Scientist: The target is a GatB/YqeY domain-containing protein from Campylobacterales.

Its sequence is: MELLRDQIRSDIKDAMKQKEVFRRDTLRLLSSAMKQIEVDERKELSNEDVIKIIQKQIKQREESAKQYSEAGREDLAEKENGEADIFRAYLPKQLSDSELEEKIREIANRIGAKSMADMGKMMGTATKELAGVADGKRINIAVKTVLS

The starting minibinder is: SRRRFEEAVDAVQDVLALLLNAGVDISDEEFETALVVDDPEELERAVRTLARVMRRKEPVPNEREIKRAVEEALEKLRGVVPEEAIEELREALR

Predicted complex (target, then binder):
């Protein structure tokens, strides 16, 4: 399986060759964020690391788009949403709510988690196993649902 | 100015794009150095990287187009990066 960082680099090269300025500039922002983390943490990024960076970049754009829309600046909100859409293409397919609940029930059965007293154990396991396919907020809600 | 910096970056990016389209061998590290440019110091490193790539590349069919793009970049780099970096890139056209 090819590393996401290599795929992103290849896509930037393609965007440059095709003169797709918005996509080029958007992916360049992602590369800059990845480079900053590599420098700060002094490590090569795994796919898991890249996915976490992408999720953060998407969240920032979603928050900005909401603020711009509330301020009546739909032009700026559209730009932020467009950038987020480009980033989402690199994430693995997200679990639906029903798929997430099914996975959480499977984990609970496997580790013997039955009640809210098991919340910490469930969150630790579920966060690791579902990294990249459901965000932590959704995982938390699903775990509470299953354990209540 | 910020506008002049951004115009210089765009000109450098145009050269990079032409080299990629021509199939010139550019390492991943060289590509990243030339791509991720947020300040004049990074721009200087990008320019020196392009000069190195230009000096070692083999002839390609679109040499005239590349030369024109480099000449445009040299013009826009004046006052944005040190003269030594500009001269390195200019000499790479030989």
């Amino acid at each position: 399986m090819e590393l996401l960082r290599d795929q992103i680099r290849s896509d930037i090269k393609d965007a440059m060759k095709q003169k797709e300025v918005f996509r080029r500039d958007t992916l360049r922002l992602l590369s800059s964020a990845m480079k900053q983390i590599e420098v700060d943490e002094r490590k090569e990024l795994s796919n898991e690391d890249v996915i976490k960076i992408i999720q953060k970049q998407i969240k920032q754009r979603e928050e900005s788009a909401k603020q711009y829309s509330e301020a009546g600046r739909e032009d700026l909100a559209e730009k932020e949403n467009g950038e987020a859409d480009i980033f989402r293409a690199y994430l693995p397919k997200q679990l639906s709510d029903s798929e997430l609940e099914e996975k959480i029930r499977e984990i609970a059965n496997r580790i013997g988690a039955k009640s809210m007293a098991d919340m910490g154990k469930m969150m630790g396991t579920a966060t690791k196993e579902l990294a990249g396919v459901a965000d932590g907020k959704r995982i938390n809600i699903a775990v509470k649902t299953v354990l209540s | 100015s910020r506008r002049r910096f951004e115009e210089a970056v765009d000109a450098v990016q145009d050269v990079l794009a032409l080299l990629l389209n021509a199939g010139v061998d550019i390492s991943d590290e060289e590509f990243e150095t030339a791509l991720v440019v947020d300040d004049p110091e990074e721009l200087e490193r990008a320019v020196r990287t392009l000069a190195r790539v230009m000096r070692r590349k083999e002839p390609v069919p679109n040499e005239r187009e590349i030369k024109r793009a480099v000449e445009e970049a040299l013009e826009k780099l004046r006052g944005v990066v040190p003269e030594e970096a500009i001269e390195e890139l200019r000499e790479a056209l030989r």

The structures are computed rather than measured, as is each verdict on whether a change strengthens, weakens or maintains binding.

What happens when binder leucine 20, in helix 1, changes to lysine?

Colleague: Predicted binding is far weaker. Binder Leu20 rests against target Lys13, Met16 and Lys17, and with lysine there the binder cannot be placed reliably. A likely reason is that a positive charge replaces a hydrophobic side chain beside two target lysines. Leu20 stays.

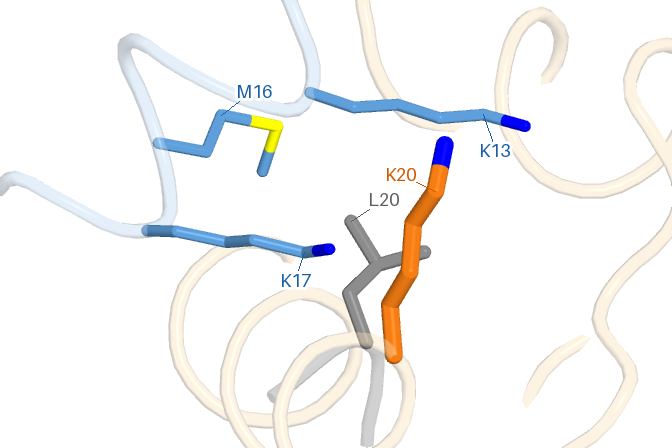
Leucine 20 to lysine, overlaid on the starting pose, with the old side chain gray, the new one orange, and target Lys13, Met16 and Lys17 blue. Each close-up shows one of several predicted models, with close polar atoms joined by dashes; the description keeps to bonds found in a majority of the models.

Scientist: What about glutamine 13 to aspartate, in the same binder helix?

Colleague: That makes predicted binding far stronger. The glutamine only grazes target Met16, Arg24 and Arg28, whereas the aspartate forms salt bridges with both arginines, which seems to outweigh having target Asp25 nearby. Binder Asp10 also gains a salt bridge to target Arg24. In the binder's loop, Val37 meets target Arg28, and Val36 trades its contact with target Ser32 for a backbone hydrogen bond to that arginine. This becomes the best design so far.

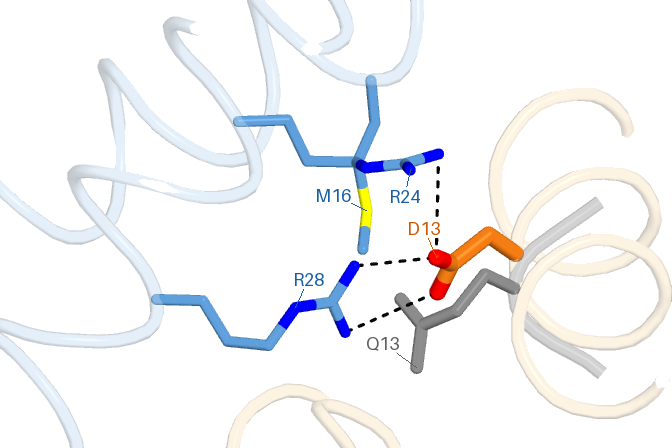
Glutamine 13 to aspartate, with target Met16, Arg24 and Arg28.

Scientist: On that binder, a candidate changes valine 9 to arginine in helix 1, glutamate 32 to aspartate in helix 2, and aspartate 38 to glutamate in the loop. How does it fare?

Colleague: Predicted binding is stronger. Binder Arg9 lies against target Arg28, which the valine hardly reaches, although this brings like charges together. Binder Asp32 keeps the glutamate's salt bridge to the target's own Arg9, and binder Glu38 reaches target Ser32 where the shorter aspartate has no steady contact.

Nearby, the backbone hydrogen bond to target Arg28 passes from binder Val36 to Leu35, and binder Val37 loses its contacts. No single change can take the credit, and all three carry forward.

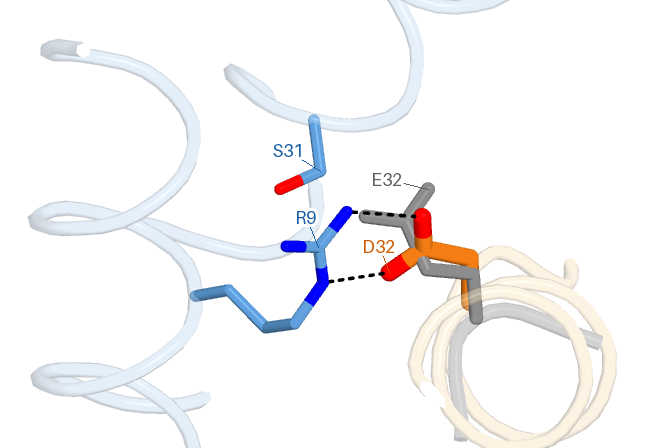
Glutamate 32 to aspartate, with target Arg9 and Ser31.

Scientist: And valine 36 to tyrosine, in the binder's loop?

Colleague: Binding is predicted to be weaker. The valine touches target Ser31, Ser32 and Lys35, while the tyrosine keeps only the latter two. The hydrogen bond from binder Leu35 to target Arg28 goes, as does the salt bridge from binder Glu42 to target Lys35. The bulky ring may shift the loop, and polar contacts gained elsewhere apparently do not compensate. Val36 remains.

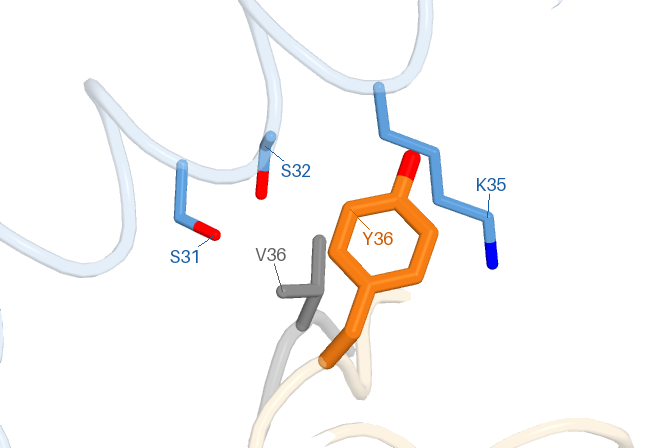
Valine 36 to tyrosine, with target Ser31, Ser32 and Lys35.

Scientist: Suppose the binder changes asparagine 21 to histidine in helix 1, with phenylalanine 31 to leucine and leucine 35 to arginine in helix 2.

Colleague: Predicted binding is much weaker, and no dependable arrangement of the complex emerges. In the best design so far, binder Asn21 touches target Lys17, binder Phe31 nestles among target Arg9, Ile12, Lys13 and Met16, and binder Leu35 meets target Ile12 and Arg28. Losing the ring or adding a positive charge near that Arg28 could each be costly, but the effects cannot be separated. None is kept.

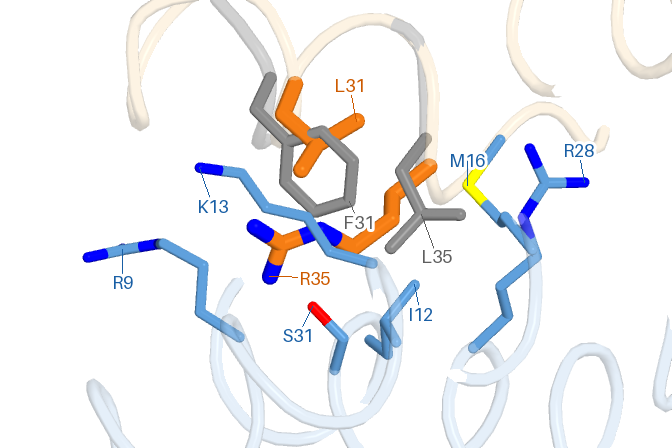
Leucine 35 to arginine and phenylalanine 31 to leucine, with target Arg9, Ile12, Lys13, Met16, Arg28 and Ser31.

Scientist: What does binder phenylalanine 31 to tryptophan do alone?

Colleague: It leaves predicted binding far weaker. Tryptophan still touches target Lys13 and Met16 but loses Arg9 and Ile12, and binder Leu35 no longer rests against target Arg28. The larger ring probably fits this site poorly, so the phenylalanine stays.

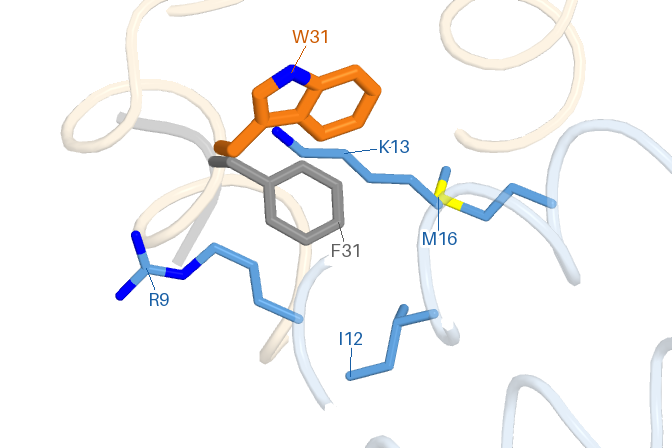
Phenylalanine 31 to tryptophan, with target Arg9, Ile12, Lys13 and Met16.

Scientist: How about binder leucine 35 to valine, a turn further along helix 2?

Colleague: Here predicted binding is stronger. The leucine lies against target Ile12 and Arg28, while the valine meets target Met16 and keeps the backbone hydrogen bond to Arg28. A compact hydrophobic side chain may let the surfaces fit more comfortably. Val35 joins the best design so far.

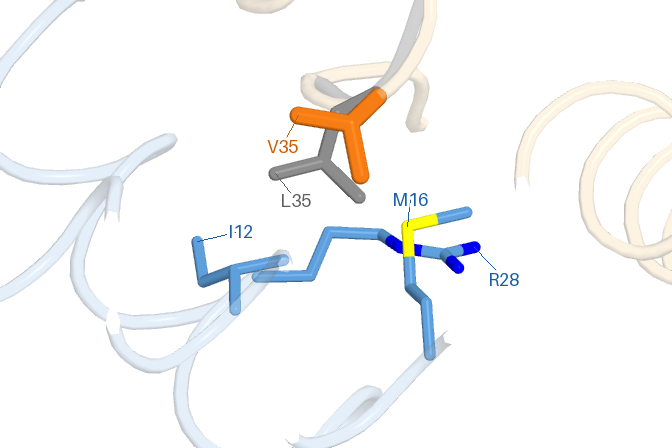
Leucine 35 to valine, with target Ile12, Met16 and Arg28.

Scientist: Another candidate changes binder arginine 9 to tryptophan, aspartate 13 to tyrosine and valine 35 to methionine. What is the result?

Colleague: Far weaker predicted binding. Binder Trp9 still touches target Arg28, and binder Tyr13 lies against target Met16, Arg24 and Arg28, but the aspartate's salt bridges are gone. Binder Met35 meets target Ile12 and Ser31, giving up Met16 and the hydrogen bond to Arg28. Lost charge pairing is a plausible cause, though any of the changes may contribute. All are dropped.

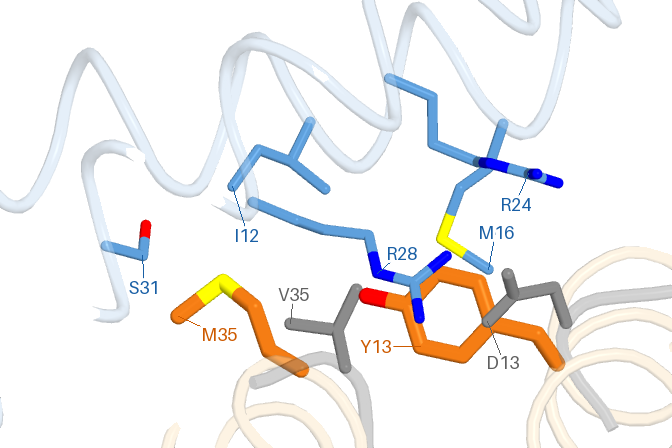
Aspartate 13 to tyrosine and valine 35 to methionine, with target Ile12, Met16, Arg24, Arg28 and Ser31.

Scientist: What if the binder takes arginine 9 to glutamine and leucine 16 to isoleucine in helix 1, plus valine 36 to isoleucine in the loop?

Colleague: Predicted binding is about the same. Binder Gln9 keeps the contact with target Arg28 without the like charge, and Ile16 touches target Met16 as the leucine does. Binder Ile36 stays against target Ser31 and Ser32, and its contact with Lys35 becomes a backbone hydrogen bond. Much the same surface is covered, although opposing effects could cancel. The best design so far stands.

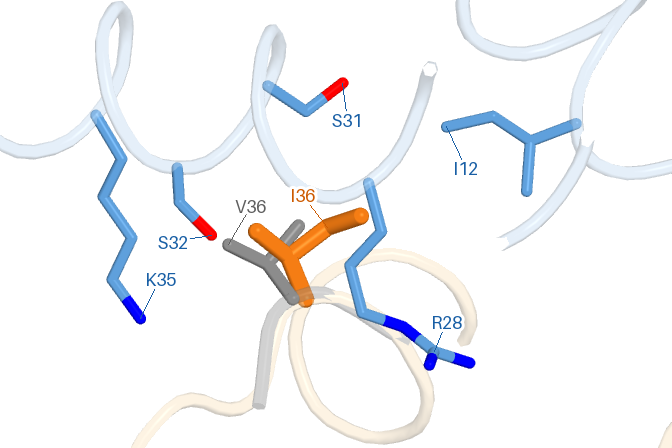
Valine 36 to isoleucine, with target Ile12, Arg28, Ser31, Ser32 and Lys35.

Scientist: And binder phenylalanine 31 to glutamine?

Colleague: Binding comes out far weaker in the prediction. Glutamine holds on to target Lys13 but loses Arg9, Ile12 and Met16. Binder Asp13 also loses target Met16, and binder Leu20 loses target Lys13, though binder Val35 picks up target Ile12. A flexible polar amide presumably cannot replace the ring's broad nonpolar surface. Phe31 is retained.

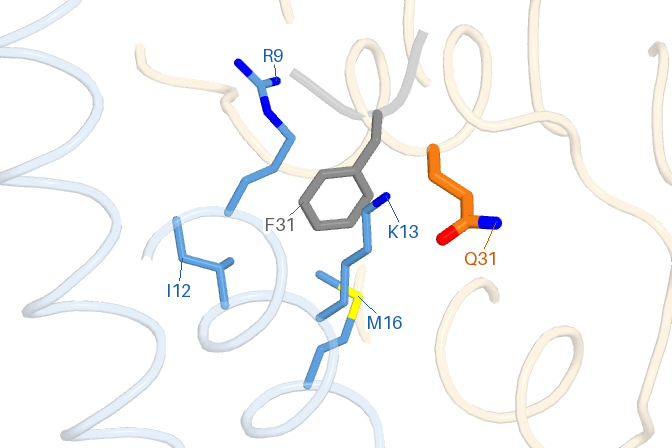
Phenylalanine 31 to glutamine, with target Arg9, Ile12, Lys13 and Met16.

Scientist: What about glutamate 83 to arginine, in the binder's helix 5?

Colleague: Predicted binding is essentially unchanged. Neither side chain makes lasting contact with the target, which probably explains why reversing the charge matters so little. The change is not adopted.

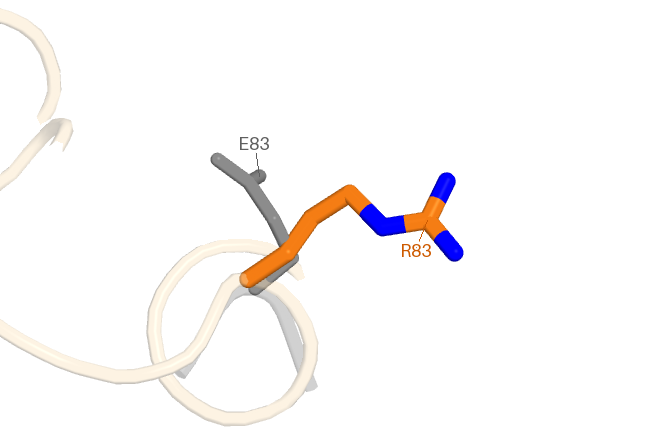
Glutamate 83 to arginine, with no target residue near enough to be drawn.

Scientist: Back in helix 1, how does binder asparagine 21 to glutamate fare?

Colleague: Predicted binding holds about level. Both side chains lean on target Lys17. Although glutamate could pair with a lysine, no salt bridge appears, so the added charge seems to offer little here. Asn21 stays.

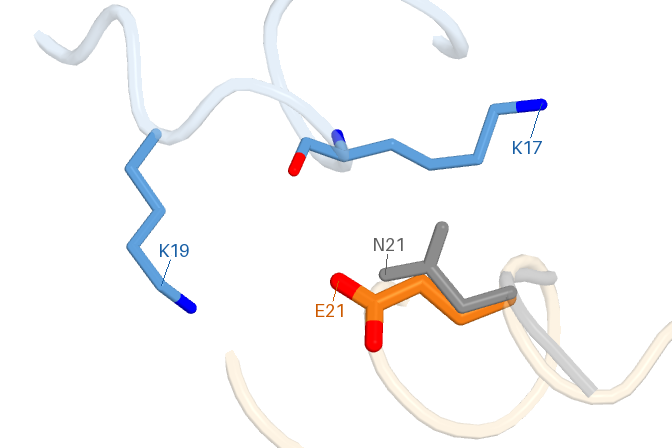
Asparagine 21 to glutamate, with target Lys17 and Lys19.

Scientist: What happens with binder arginine 9 to aspartate?

Colleague: Predicted binding becomes far weaker. The aspartate replaces a like-charge contact with a salt bridge to target Arg28, and binder Val35 gains packing against that arginine, while binder Ala17 loses target Met16. These contacts do not readily explain so large a drop. One possibility is that another acid beside binder Asp10 and Asp13 unsettles helix 1. The binder keeps Arg9.

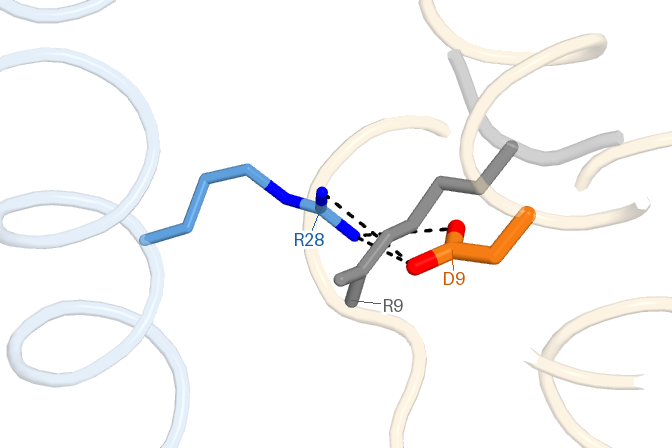
Arginine 9 to aspartate, with target Arg28.

Scientist: And glutamate 42 to aspartate, in the binder's helix 3?

Colleague: There is no appreciable difference in predicted binding. The shorter side chain loses the salt bridge to target Lys35, but binder Arg45 also ceases to sit near that lysine. The lost attraction and lost repulsion may offset each other, or the bridge may simply matter little. Glu42 remains.

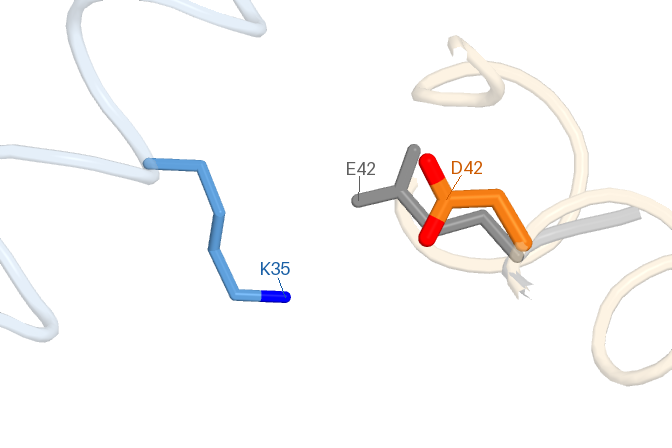
Glutamate 42 to aspartate, with target Lys35.

Scientist: What does binder leucine 16 to isoleucine do by itself?

Colleague: It leaves predicted binding much as it is. Either isomer lies against target Met16, suggesting that this helix 1 contact tolerates different branching. Leu16 is kept.

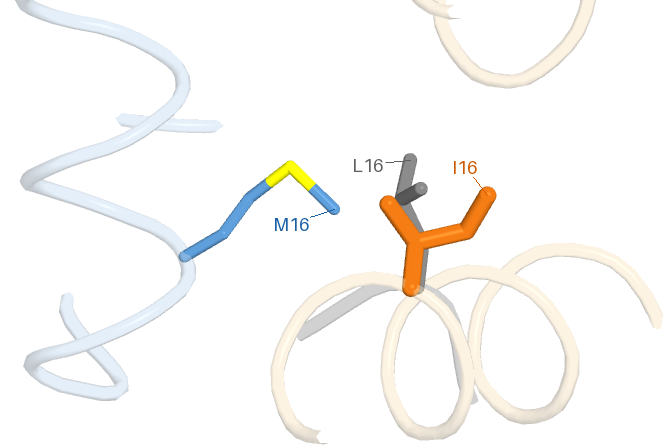
Leucine 16 to isoleucine, with target Met16.

Scientist: How about binder phenylalanine 31 to tyrosine?

Colleague: Predicted binding is far weaker. Tyrosine keeps target Arg9 and Lys13 and adds a hydrogen bond to the Lys13 backbone, yet loses target Ile12 and Met16. Accommodating the hydroxyl may draw the ring away from those hydrophobic residues. Tryptophan and glutamine also lose target Ile12, which suggests that phenylalanine suits the site in both shape and nonpolar character. It stays.

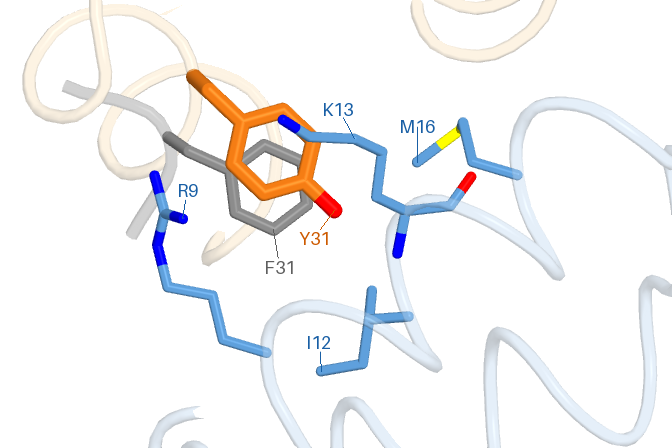
Phenylalanine 31 to tyrosine, with target Arg9, Ile12, Lys13 and Met16.

Scientist: Which design ranks highest overall?

Colleague: The one combining valine 9 to arginine, glutamine 13 to aspartate, glutamate 32 to aspartate, leucine 35 to valine and aspartate 38 to glutamate. Its predicted binding is far stronger than the starting design's, and its interface is modelled with confidence.

Its sequence is: SRRRFEEARDAVDDVLALLLNAGVDISDEEFDTAVVVEDPEELERAVRTLARVMRRKEPVPNEREIKRAVEEALEKLRGVVPEEAIEELREALR

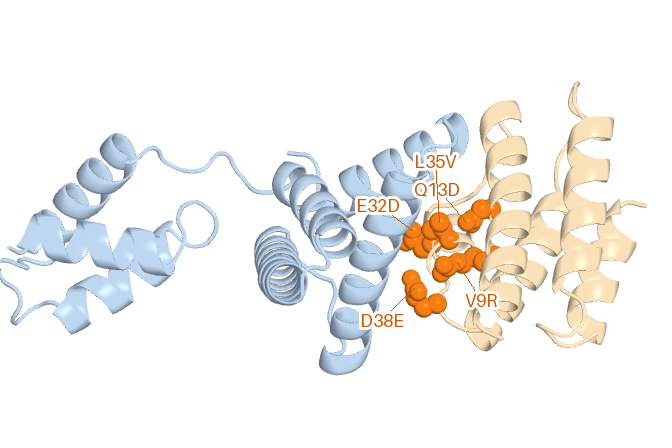
The whole final complex, with the target pale blue, the binder pale orange, and side chains that differ from the start as orange spheres.

Scientist: So what does this target want from a binder?

Colleague: The predictions favor a hydrophobic patch around target Met16, bordered by acids that meet the target's arginines. On the binder, that means phenylalanine at 31, a compact valine at 35, leucine at 20, and leucine or isoleucine at 16. Binder Asp13, pairing with target Arg24 and Arg28, gives the largest predicted gain from a single change. An acid at binder position 32 pairs with target Arg9, and a modest branched side chain at binder position 36 covers target Ser31 and Ser32. Binder positions 21, 42 and 83 tolerate the single changes tried.

The predictions argue against lysine at binder position 20, tyrosine at 36, aspartate at 9, and tryptophan, tyrosine or glutamine at 31. They favor preserving the packing around target Ile12 and Met16, since a new salt bridge or hydrogen bond can accompany weaker predicted binding when that packing slips.